The target is an Ariadne domain-containing protein from Protostomia, possibly a single domain of it.

Target sequence: MQKIKNRINNKVMISSGTWIDWQYLLDAAALLAKCRYTLQYTYPYAYHMESGPRKELFEYQQAQLEAEIENLSWKIERAETTDRGDLENQMDIAEKRRSTLLKDFLEV

Starting minibinder sequence: SNYSEYFKGLKLRNEGEVDLGDGYSLVIRAFDSKERPGKLIFAATVIDPDGNETEIEDYDNYDKLADVALDAIEQAYEIIENQ

Predicted structure:
Amino acid sequence: MQKIKNRINNKVMISSGTWIDWQYLLDAAALLAKCRYTLQYTYPYAYHMESGPRKELFEYQQAQLEAEIENLSWKIERAETTDRGDLENQMDIAEKRRSTLLKDFLEV
Amino acid sequence: SNYSEYFKGLKLRNEGEVDLGDGYSLVIRAFDSKERPGKLIFAATVIDPDGNETEIEDYDNYDKLADVALDAIEQAYEIIENQ
Repeated sequence: MQKIKNRINNKVMISSGTWIDWQYLLDAAALLAKCRYTLQYTYPYAYHMESGPRKELFEYQQAQLEAEIENLSWKIERAETTDRGDLENQMDIAEKRRSTLLKDFLEV
Repeated sequence: SNYSEYFKGLKLRNEGEVDLGDGYSLVIRAFDSKERPGKLIFAATVIDPDGNETEIEDYDNYDKLADVALDAIEQAYEIIENQ
């Protein structure tokens, strides 16, 4: 009963019985999906790139984002035991990788 | 649709919004489940730049917001691509 106070109204109970911030978890999941979406659009582009240092760098950035996606996904699945600062740091890294890759993808 | 009628009269527990870019957003709402006491059911809606709403299927078999959000966002991008 006392867990229904205003603080609880902004949180979701997870399978371990731990409450976490509703919006924070939603933001993390949204970023993960955005990263996967961005990466998916880069594969046809990379396939048609001319072989050379630029393509190698682009594929390296794809591999980095793939690794950051995996790390972010793992932390979200374990949100109840993941340090919030650690998750926030992973979100920042993933967004920077995504933004870098997207900027190269959209370069005119 | 059956989606919006299904949710009529349910107690809203929580609501969150995600910016999808290009003026699109996704709203996810959590309600108490009628069929699974103590559990949640989720409703997801894509909002386009003009404010038109497209409902995504309900999520009555999910226990985690993260799983719902990931699936709903993927479906939202498919909806956006078909616009």

All structures and effects on binding here are computed, not measured, and reflect how a structure prediction model judges the interface.

## Round 1: A66L

A66L, in the binder's second helix, leaves predicted affinity about the same. Ala66 only grazes target Leu25, Ala29 and Ile76, whereas the longer leucine rests against Ala29 and Ile76. Binder Tyr77 also picks up target Lys34. There seems to be room for a larger hydrophobic side chain, but filling it brings no clear benefit, so the starting design remains the current lead.

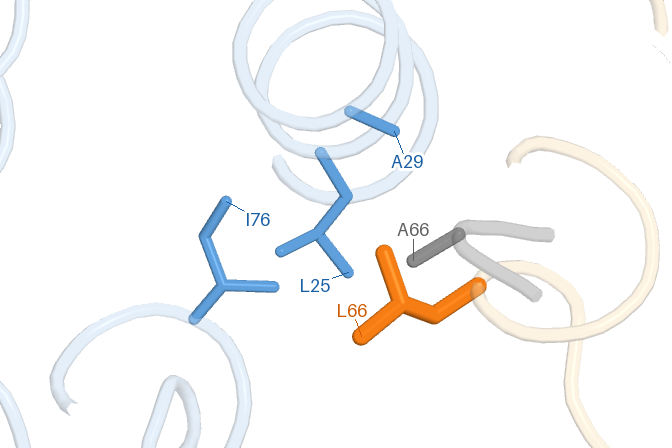
A66L beside target Leu25, Ala29 and Ile76, with the old side chain in gray, the new one in orange and target residues in blue. The close-ups each come from a single predicted structure, whose polar contacts are dashed; the text goes by what most predictions agree on, which may be fewer bonds.

## Round 2: K64E

With K64E, in a binder loop, the design is predicted to bind more weakly. Lys64 lies at the fringe of target Ser15 and Glu77, and the glutamate variant cannot be placed reliably. A negative charge near Glu77 may be unfavorable in this arrangement, though there are no dependable new contacts to confirm it. The change is dropped.

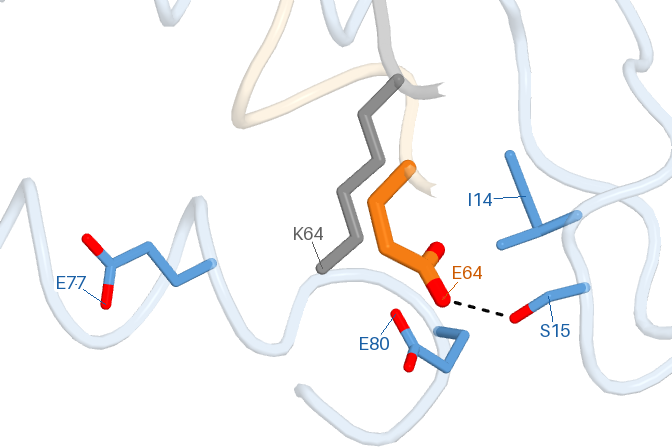
K64E with target Ile14, Ser15, Glu77 and Glu80.

## Round 3: Y77N

Y77N, in the second helix, ranks level with the current lead. Tyr77 leans on target Tyr37, while asparagine finds no lasting partner. Elsewhere, binder Ile28 settles against target Trp22, which may offset the loss. The aromatic ring appears dispensable, but with nothing gained overall, Tyr77 stays.

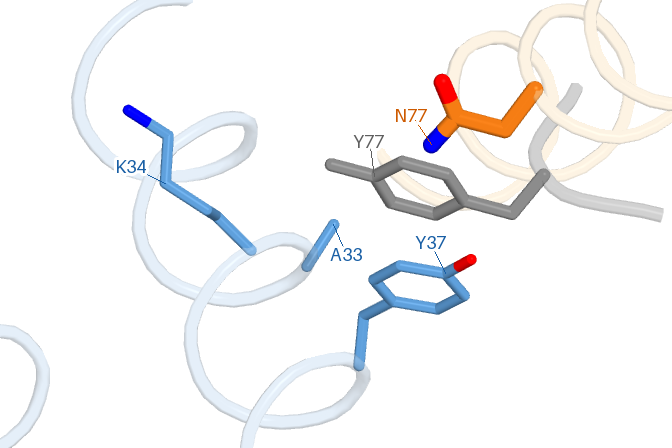
Y77N near target Ala33, Lys34 and Tyr37.

## Round 4: G16L

G16L, in the binder's first strand, makes the modelled interaction far weaker. Gly16 skims target Trp22, Gln23 and Leu26, and with leucine no trustworthy bound arrangement emerges. Having no side chain probably lets glycine bring the strand close to the target helix, where leucine would crowd it. Gly16 is kept.

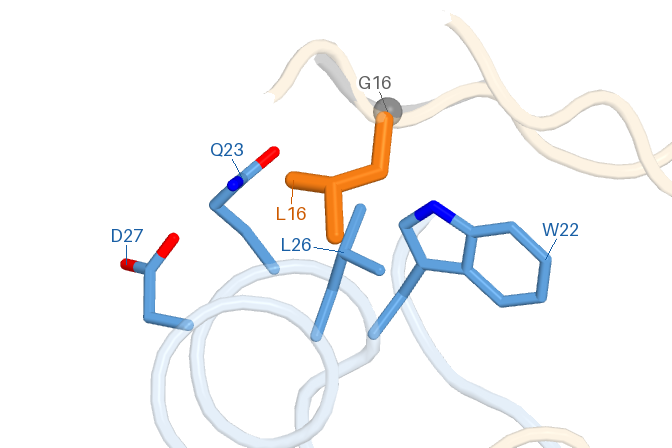
G16L laid onto the earlier design's pose, with target Trp22, Gln23, Leu26 and Asp27.

## Round 5: I28R

Predicted affinity is lower with I28R, in the second strand. Ile28 makes only light contact with target Trp22 and Leu26, and the arginine variant's position on the target is uncertain. A likely explanation is that a long, charged side chain suits this hydrophobic patch poorly. The current lead is unchanged.

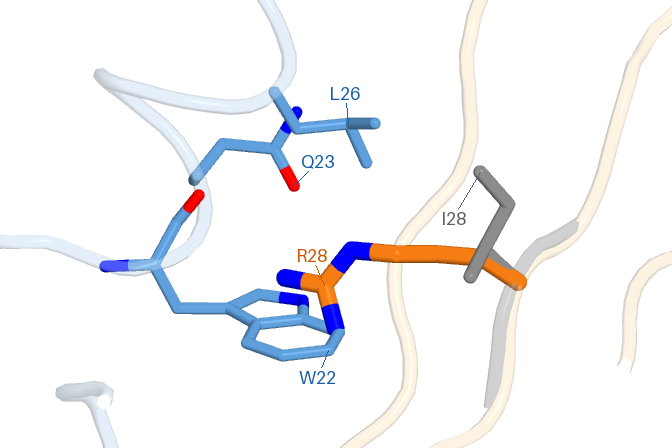
I28R superimposed on the earlier pose, beside target Trp22, Gln23 and Leu26.

## Round 6: E17I

E17I, in the first strand, has a neutral predicted effect. The binder shifts, but isoleucine makes the same backbone hydrogen bond to target Gln23 as glutamate does. A main-chain bond needs no particular side chain, which may explain why such different chemistry is tolerated. The change is not carried forward.

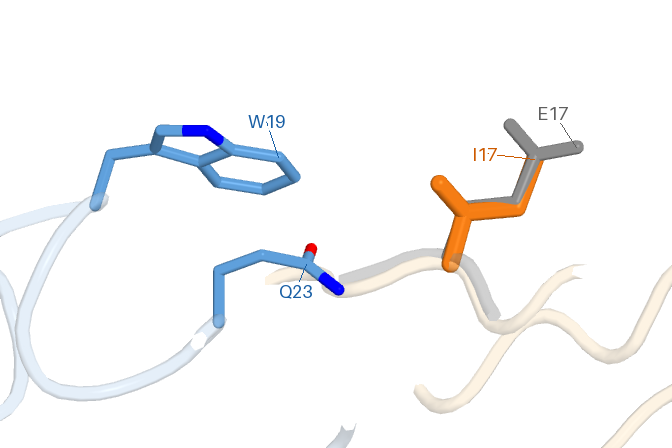
E17I with target Trp19 and Gln23, the old binder laid onto the new pose.

## Round 7: I28E

The I28E variant is predicted to bind far more weakly. Isoleucine's glancing contacts with target Trp22 and Leu26 give way to a complex that cannot be modelled with confidence. Since both charges fare badly here, the cost probably comes from shielding a charged group from water among nonpolar neighbors. Ile28 is retained.

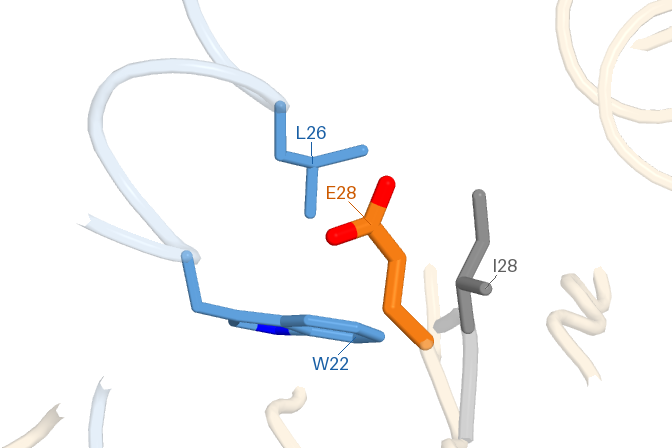
I28E placed on the earlier pose, next to target Trp22 and Leu26.

## Round 8: Y77V

Y77V ranks worse than the current lead. Valine still meets target Tyr37, as tyrosine does, but the binder moves. The contacts do not explain the result, since asparagine loses Tyr37 at no apparent cost. One possibility is that valine, which branches close to the backbone, sits poorly in this helix. It is discarded.

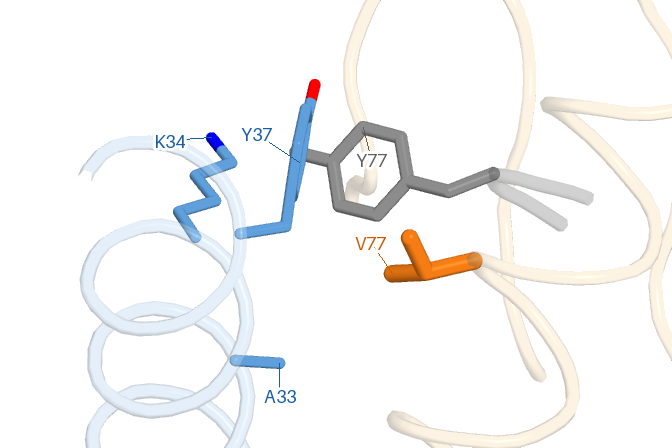
Y77V alongside target Ala33, Lys34 and Tyr37.

## Round 9: R13Q

After R13Q, in the first strand, the modelled interaction is about as strong as before. Arg13 brushes target Asn9, and glutamine is similarly loose against Ile8 and Asn9. The position looks peripheral, with little riding on its charge. Arg13 stays.

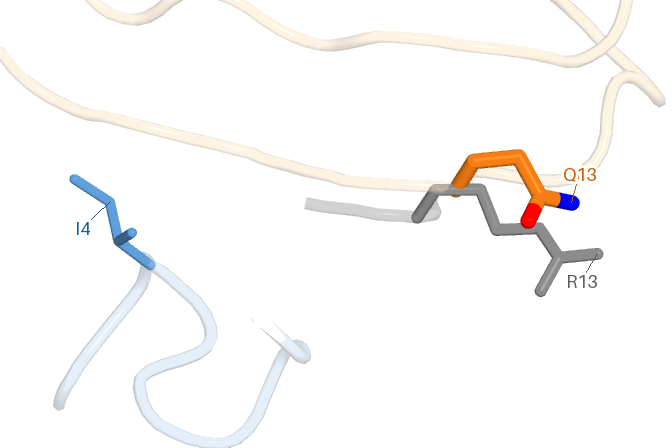
R13Q shown with target Ile4.

## Round 10: L70I

L70I, in the second helix, makes no clear difference to predicted affinity. Leu70 covers target Ala29, Leu32 and Ala33. Isoleucine keeps Ala29 and Leu32 but loses Ala33, while binder Glu17 gains contact with target Ile4. Either hydrophobic shape seems adequate for this surface, and the current lead keeps leucine.

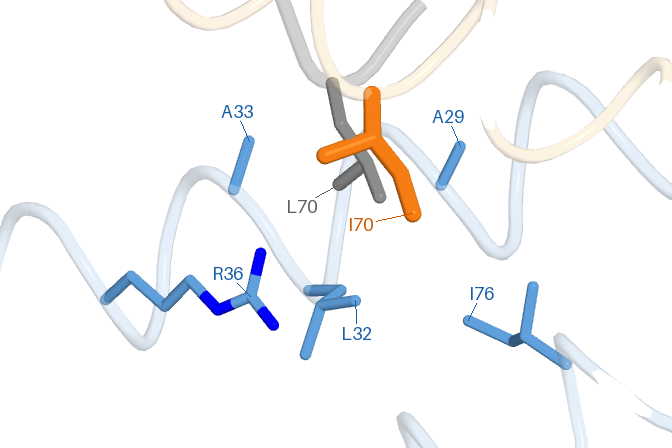
L70I among target Ala29, Leu32, Ala33, Arg36 and Ile76.

## Round 11: Y77G

The predicted effect of Y77G is negative. Glycine offers nothing steady in place of tyrosine's contact with target Tyr37. The binder repositions, and its Asn14 meets target Trp19. Given that asparagine is tolerated, the lost contact is unlikely to be the whole cause. Glycine's flexibility may loosen the helix, and the change is set aside.

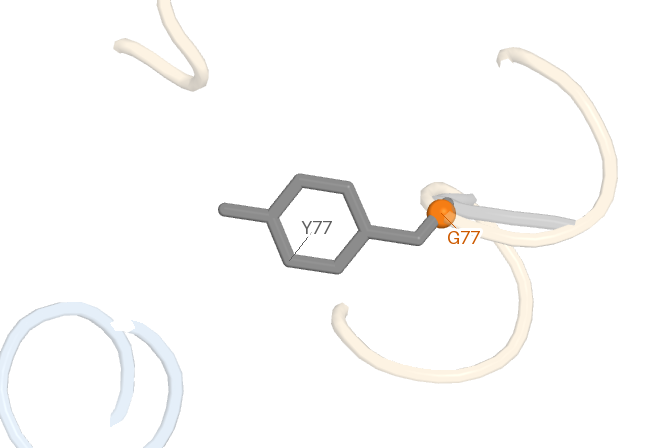
Y77G with the old binder laid onto the new pose and no target residue close enough to draw.

## Round 12: E15F

E15F, in the first strand, ranks about the same as the current lead. Glu15 hardly reaches target Trp22, and phenylalanine only skirts Lys5, Ile8 and Trp22. Nearby, binder Asn14 gains target Asn10, binder Ile28 gains Trp22 as binder Ala30 loses it, and binder Leu65 trades target Leu26 for Val12. This looks like a reshuffle in which the new ring finds no pocket. Glu15 remains.

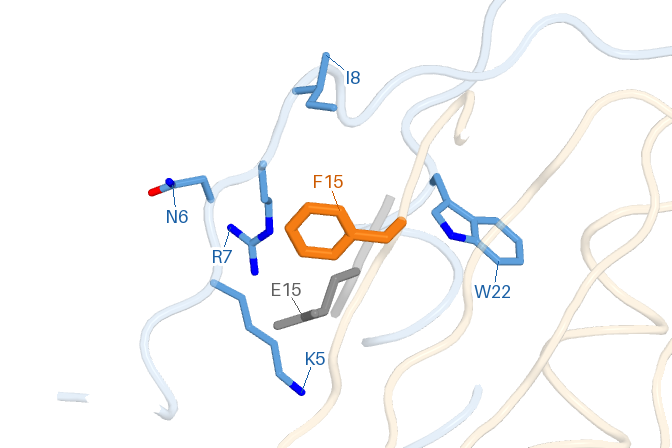
E15F with target Lys5, Asn6, Arg7, Ile8 and Trp22.

## Round 13: A69E

With A69E, in the second helix, predicted affinity is far lower. Ala69 sits just within reach of target Leu26 and Ala29, and the variant has no dependable docked position. Glutamate probably brings too much bulk and charge into a tight, nonpolar gap. As with binder Gly16, a lightly contacting residue can be hard to replace. Ala69 is kept.

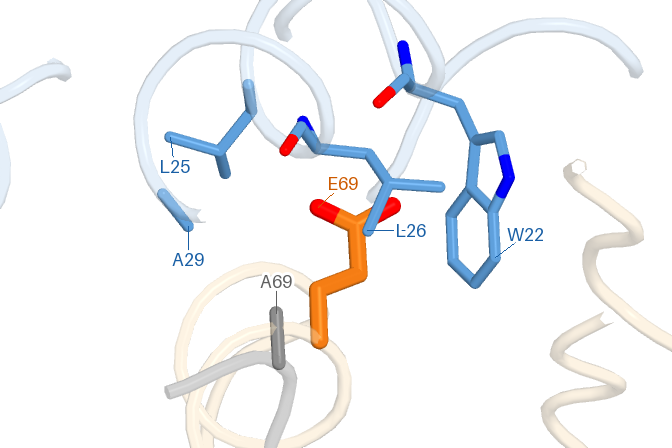
A69E overlaid on the earlier pose, with target Trp22, Leu25, Leu26 and Ala29.

## Round 14: I73S

I73S, in the second helix, gives a design predicted to bind more tightly. Ile73 presses on target Ala30 and Ala33, whereas serine keeps Ala30 but not Ala33, and the binder resettles. Binder Glu74 now forms a salt bridge with target Arg36, while binder Ala69 and Tyr77 pack against target Leu26 and Lys34, respectively. In exchange, binder Phe42 leaves target Trp22 and binder Leu70 leaves target Ala29.

The smaller side chain may let the helix seat differently, so that the benefit comes through its neighbors. The I73S design becomes the current lead.

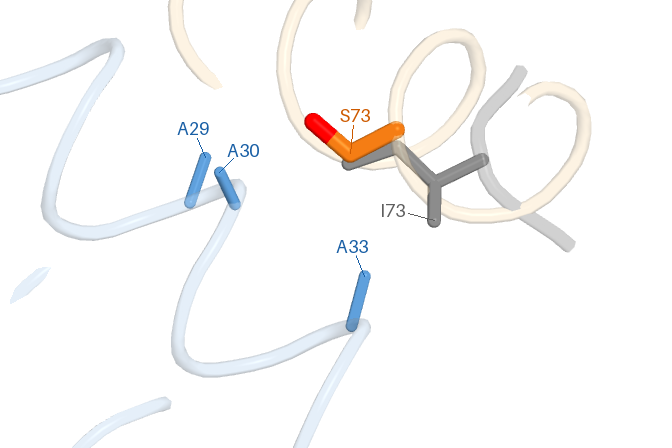
I73S facing target Ala29, Ala30 and Ala33.

## Round 15: N14D

Adding N14D, in the first strand, leaves the modelled interaction at about the same strength. In the current lead, Asn14 lies against target Trp19 and Trp22, while aspartate instead makes a hydrogen bond to Trp22. The polar bond seems an even trade for the packing, and Asn14 stays.

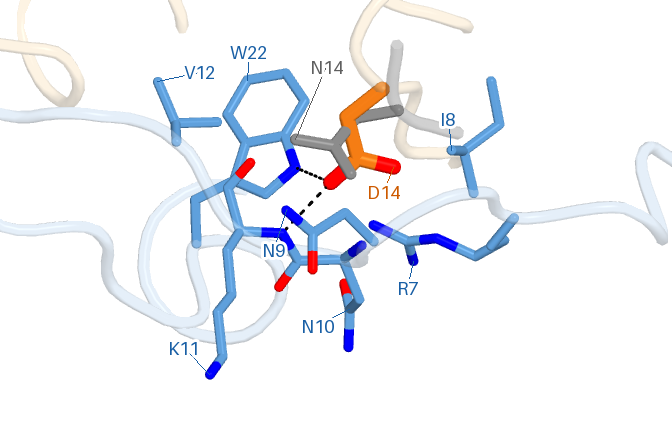
N14D with target Trp22 and the stretch from Arg7 to Val12.

## Round 16: E74R

E74R, in the second helix, is neutral in its predicted effect. Glu74 rests on target Ala33 and pairs with Arg36, but arginine loses the salt bridge and only grazes Ala33. As the binder shifts, its Asn14 hydrogen bonds to the backbone of target Asn9, its Phe42 regains target Trp22 and its Ala66 reaches target Ile76, while its Ser73 stops packing against target Ala30.

These gains may compensate, and the salt bridge does not appear essential. The change is not adopted.

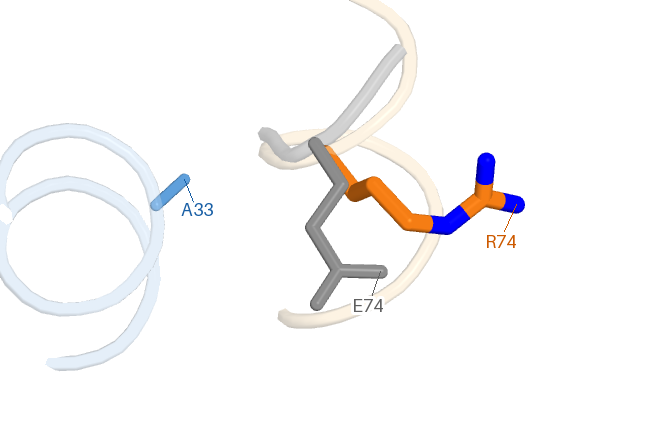
E74R beside target Ala33, with the old binder overlaid on the new pose.

## Round 17: K64E

K64E, now on the I73S background, ranks about level with the current lead. Lys64 has only a marginal contact with target Glu77, and glutamate has no steady partner. Binder Asn14 gains target Val12, and binder Phe42 returns to target Trp22. The contrast with round 2 suggests that the cost of this charge reversal depends on how the binder is seated. Lys64 is retained.

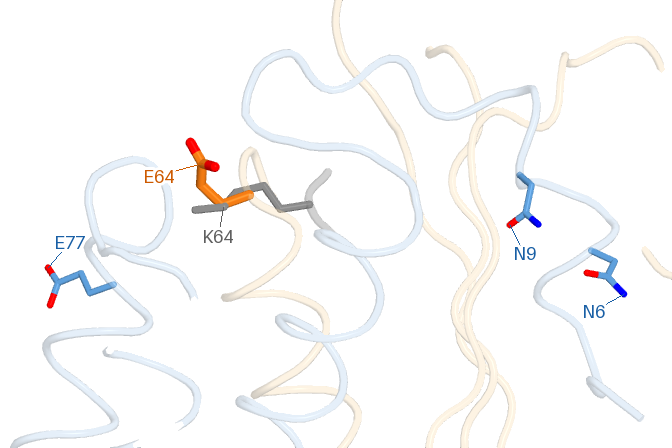
K64E with target Asn6, Asn9 and Glu77.

## Round 18: Y77R

Y77R makes the modelled interaction far stronger. Arginine lies against the same target residues as tyrosine does in the current lead: Ala33, Lys34 and Tyr37. Elsewhere, binder Val18, Ala66 and Leu70 gain packing with target Asp27, Leu25 and Ala29, respectively. Binder Ala69, Leu70 and Ser73 lose theirs with target Leu26, Leu32 and Ala30, in that order.

Arginine's flexible stem can follow a helix surface, and its charged tip can interact favorably with an aromatic ring such as Tyr37. That may contribute, although the contacts alone do not account for so large a gain. The I73S/Y77R design becomes the current lead.

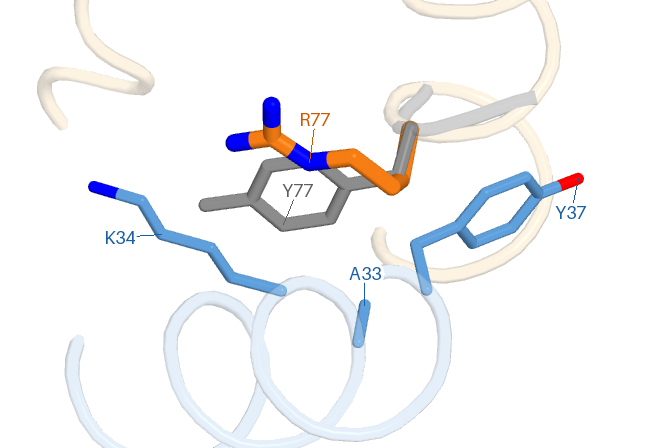
Y77R with target Ala33, Lys34 and Tyr37, the old binder superimposed on the new pose.

## Round 19: S73W

With S73W, the design is predicted to bind far more weakly. Ser73 sits against target Ala29 and hydrogen bonds to the backbone of target Ala30. Tryptophan loses that bond and spreads over target Ala30, Ala33, Lys34 and Tyr37, shifting the binder. Binder Leu65 gains target Leu26, and binder Leu70 swaps target Ile76 for Leu32 and Ala33. Binder Val18 loses target Asp27, and binder Arg77 loses Ala33.

Despite its broad contact, the ring probably wedges the helix out of a better position. Ser73 is kept.

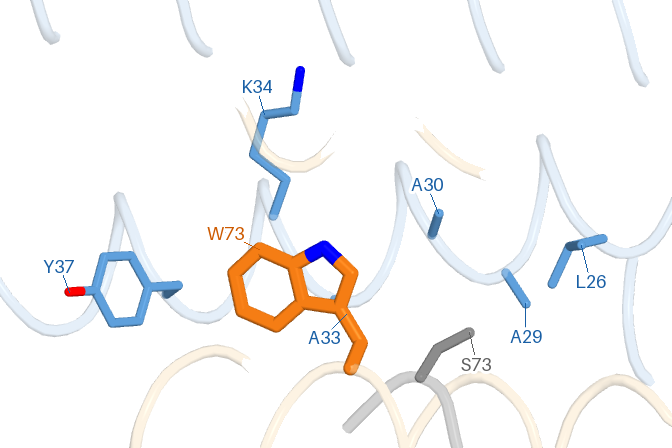
S73W among target Leu26, Ala29, Ala30, Ala33, Lys34 and Tyr37.

## The resulting design

The best design overall is I73S/Y77R, which ranks far better than the start and has a confidently predicted interface.

Final sequence: SNYSEYFKGLKLRNEGEVDLGDGYSLVIRAFDSKERPGKLIFAATVIDPDGNETEIEDYDNYDKLADVALDASEQAREIIENQ

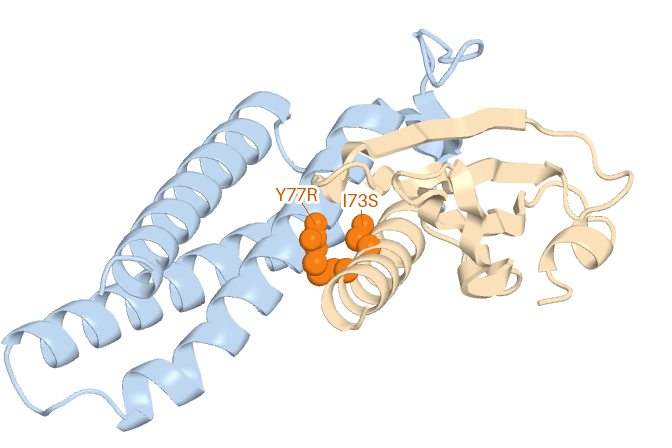
The whole final complex, with the target in pale blue, the binder in pale orange and the I73S/Y77R side chains as orange spheres.

## What the target wants from a binder

The predictions favor a largely nonpolar cover over target Trp22, Leu25, Leu26, Ala29 and Ala30. Binder Asn14, Ile28, Ala30, Phe42 and Leu65 surround Trp22. Binder Val18 lies across target Leu26, Asp27 and Ala30, and binder Ala66 and Leu70 extend the packing to target Ile76. The backbone at binder position 17 bonds to target Gln23 with either side chain tried.

Along the binder's second helix, they favor a small serine at 73 over isoleucine or tryptophan, and arginine at 77 against target Ala33, Lys34 and Tyr37, though that arginine is tested only alongside Ser73. Binder Glu81 continues the interface to target Tyr37 and hydrogen bonds to Tyr41. The salt bridge from binder Glu74 to target Arg36 appears replaceable, and the changes tried at binder positions 13, 14, 15, 66 and 70 make little difference.

The predictions disfavor bulk at binder positions 16 and 73, either charge at 28, glutamate at 69, and valine or glycine at 77, while glutamate at 64 is a risk that depends on the background. Where the binder passes closest to the target helix, they favor small, uncharged residues that appear to let the neighboring side chains settle into place.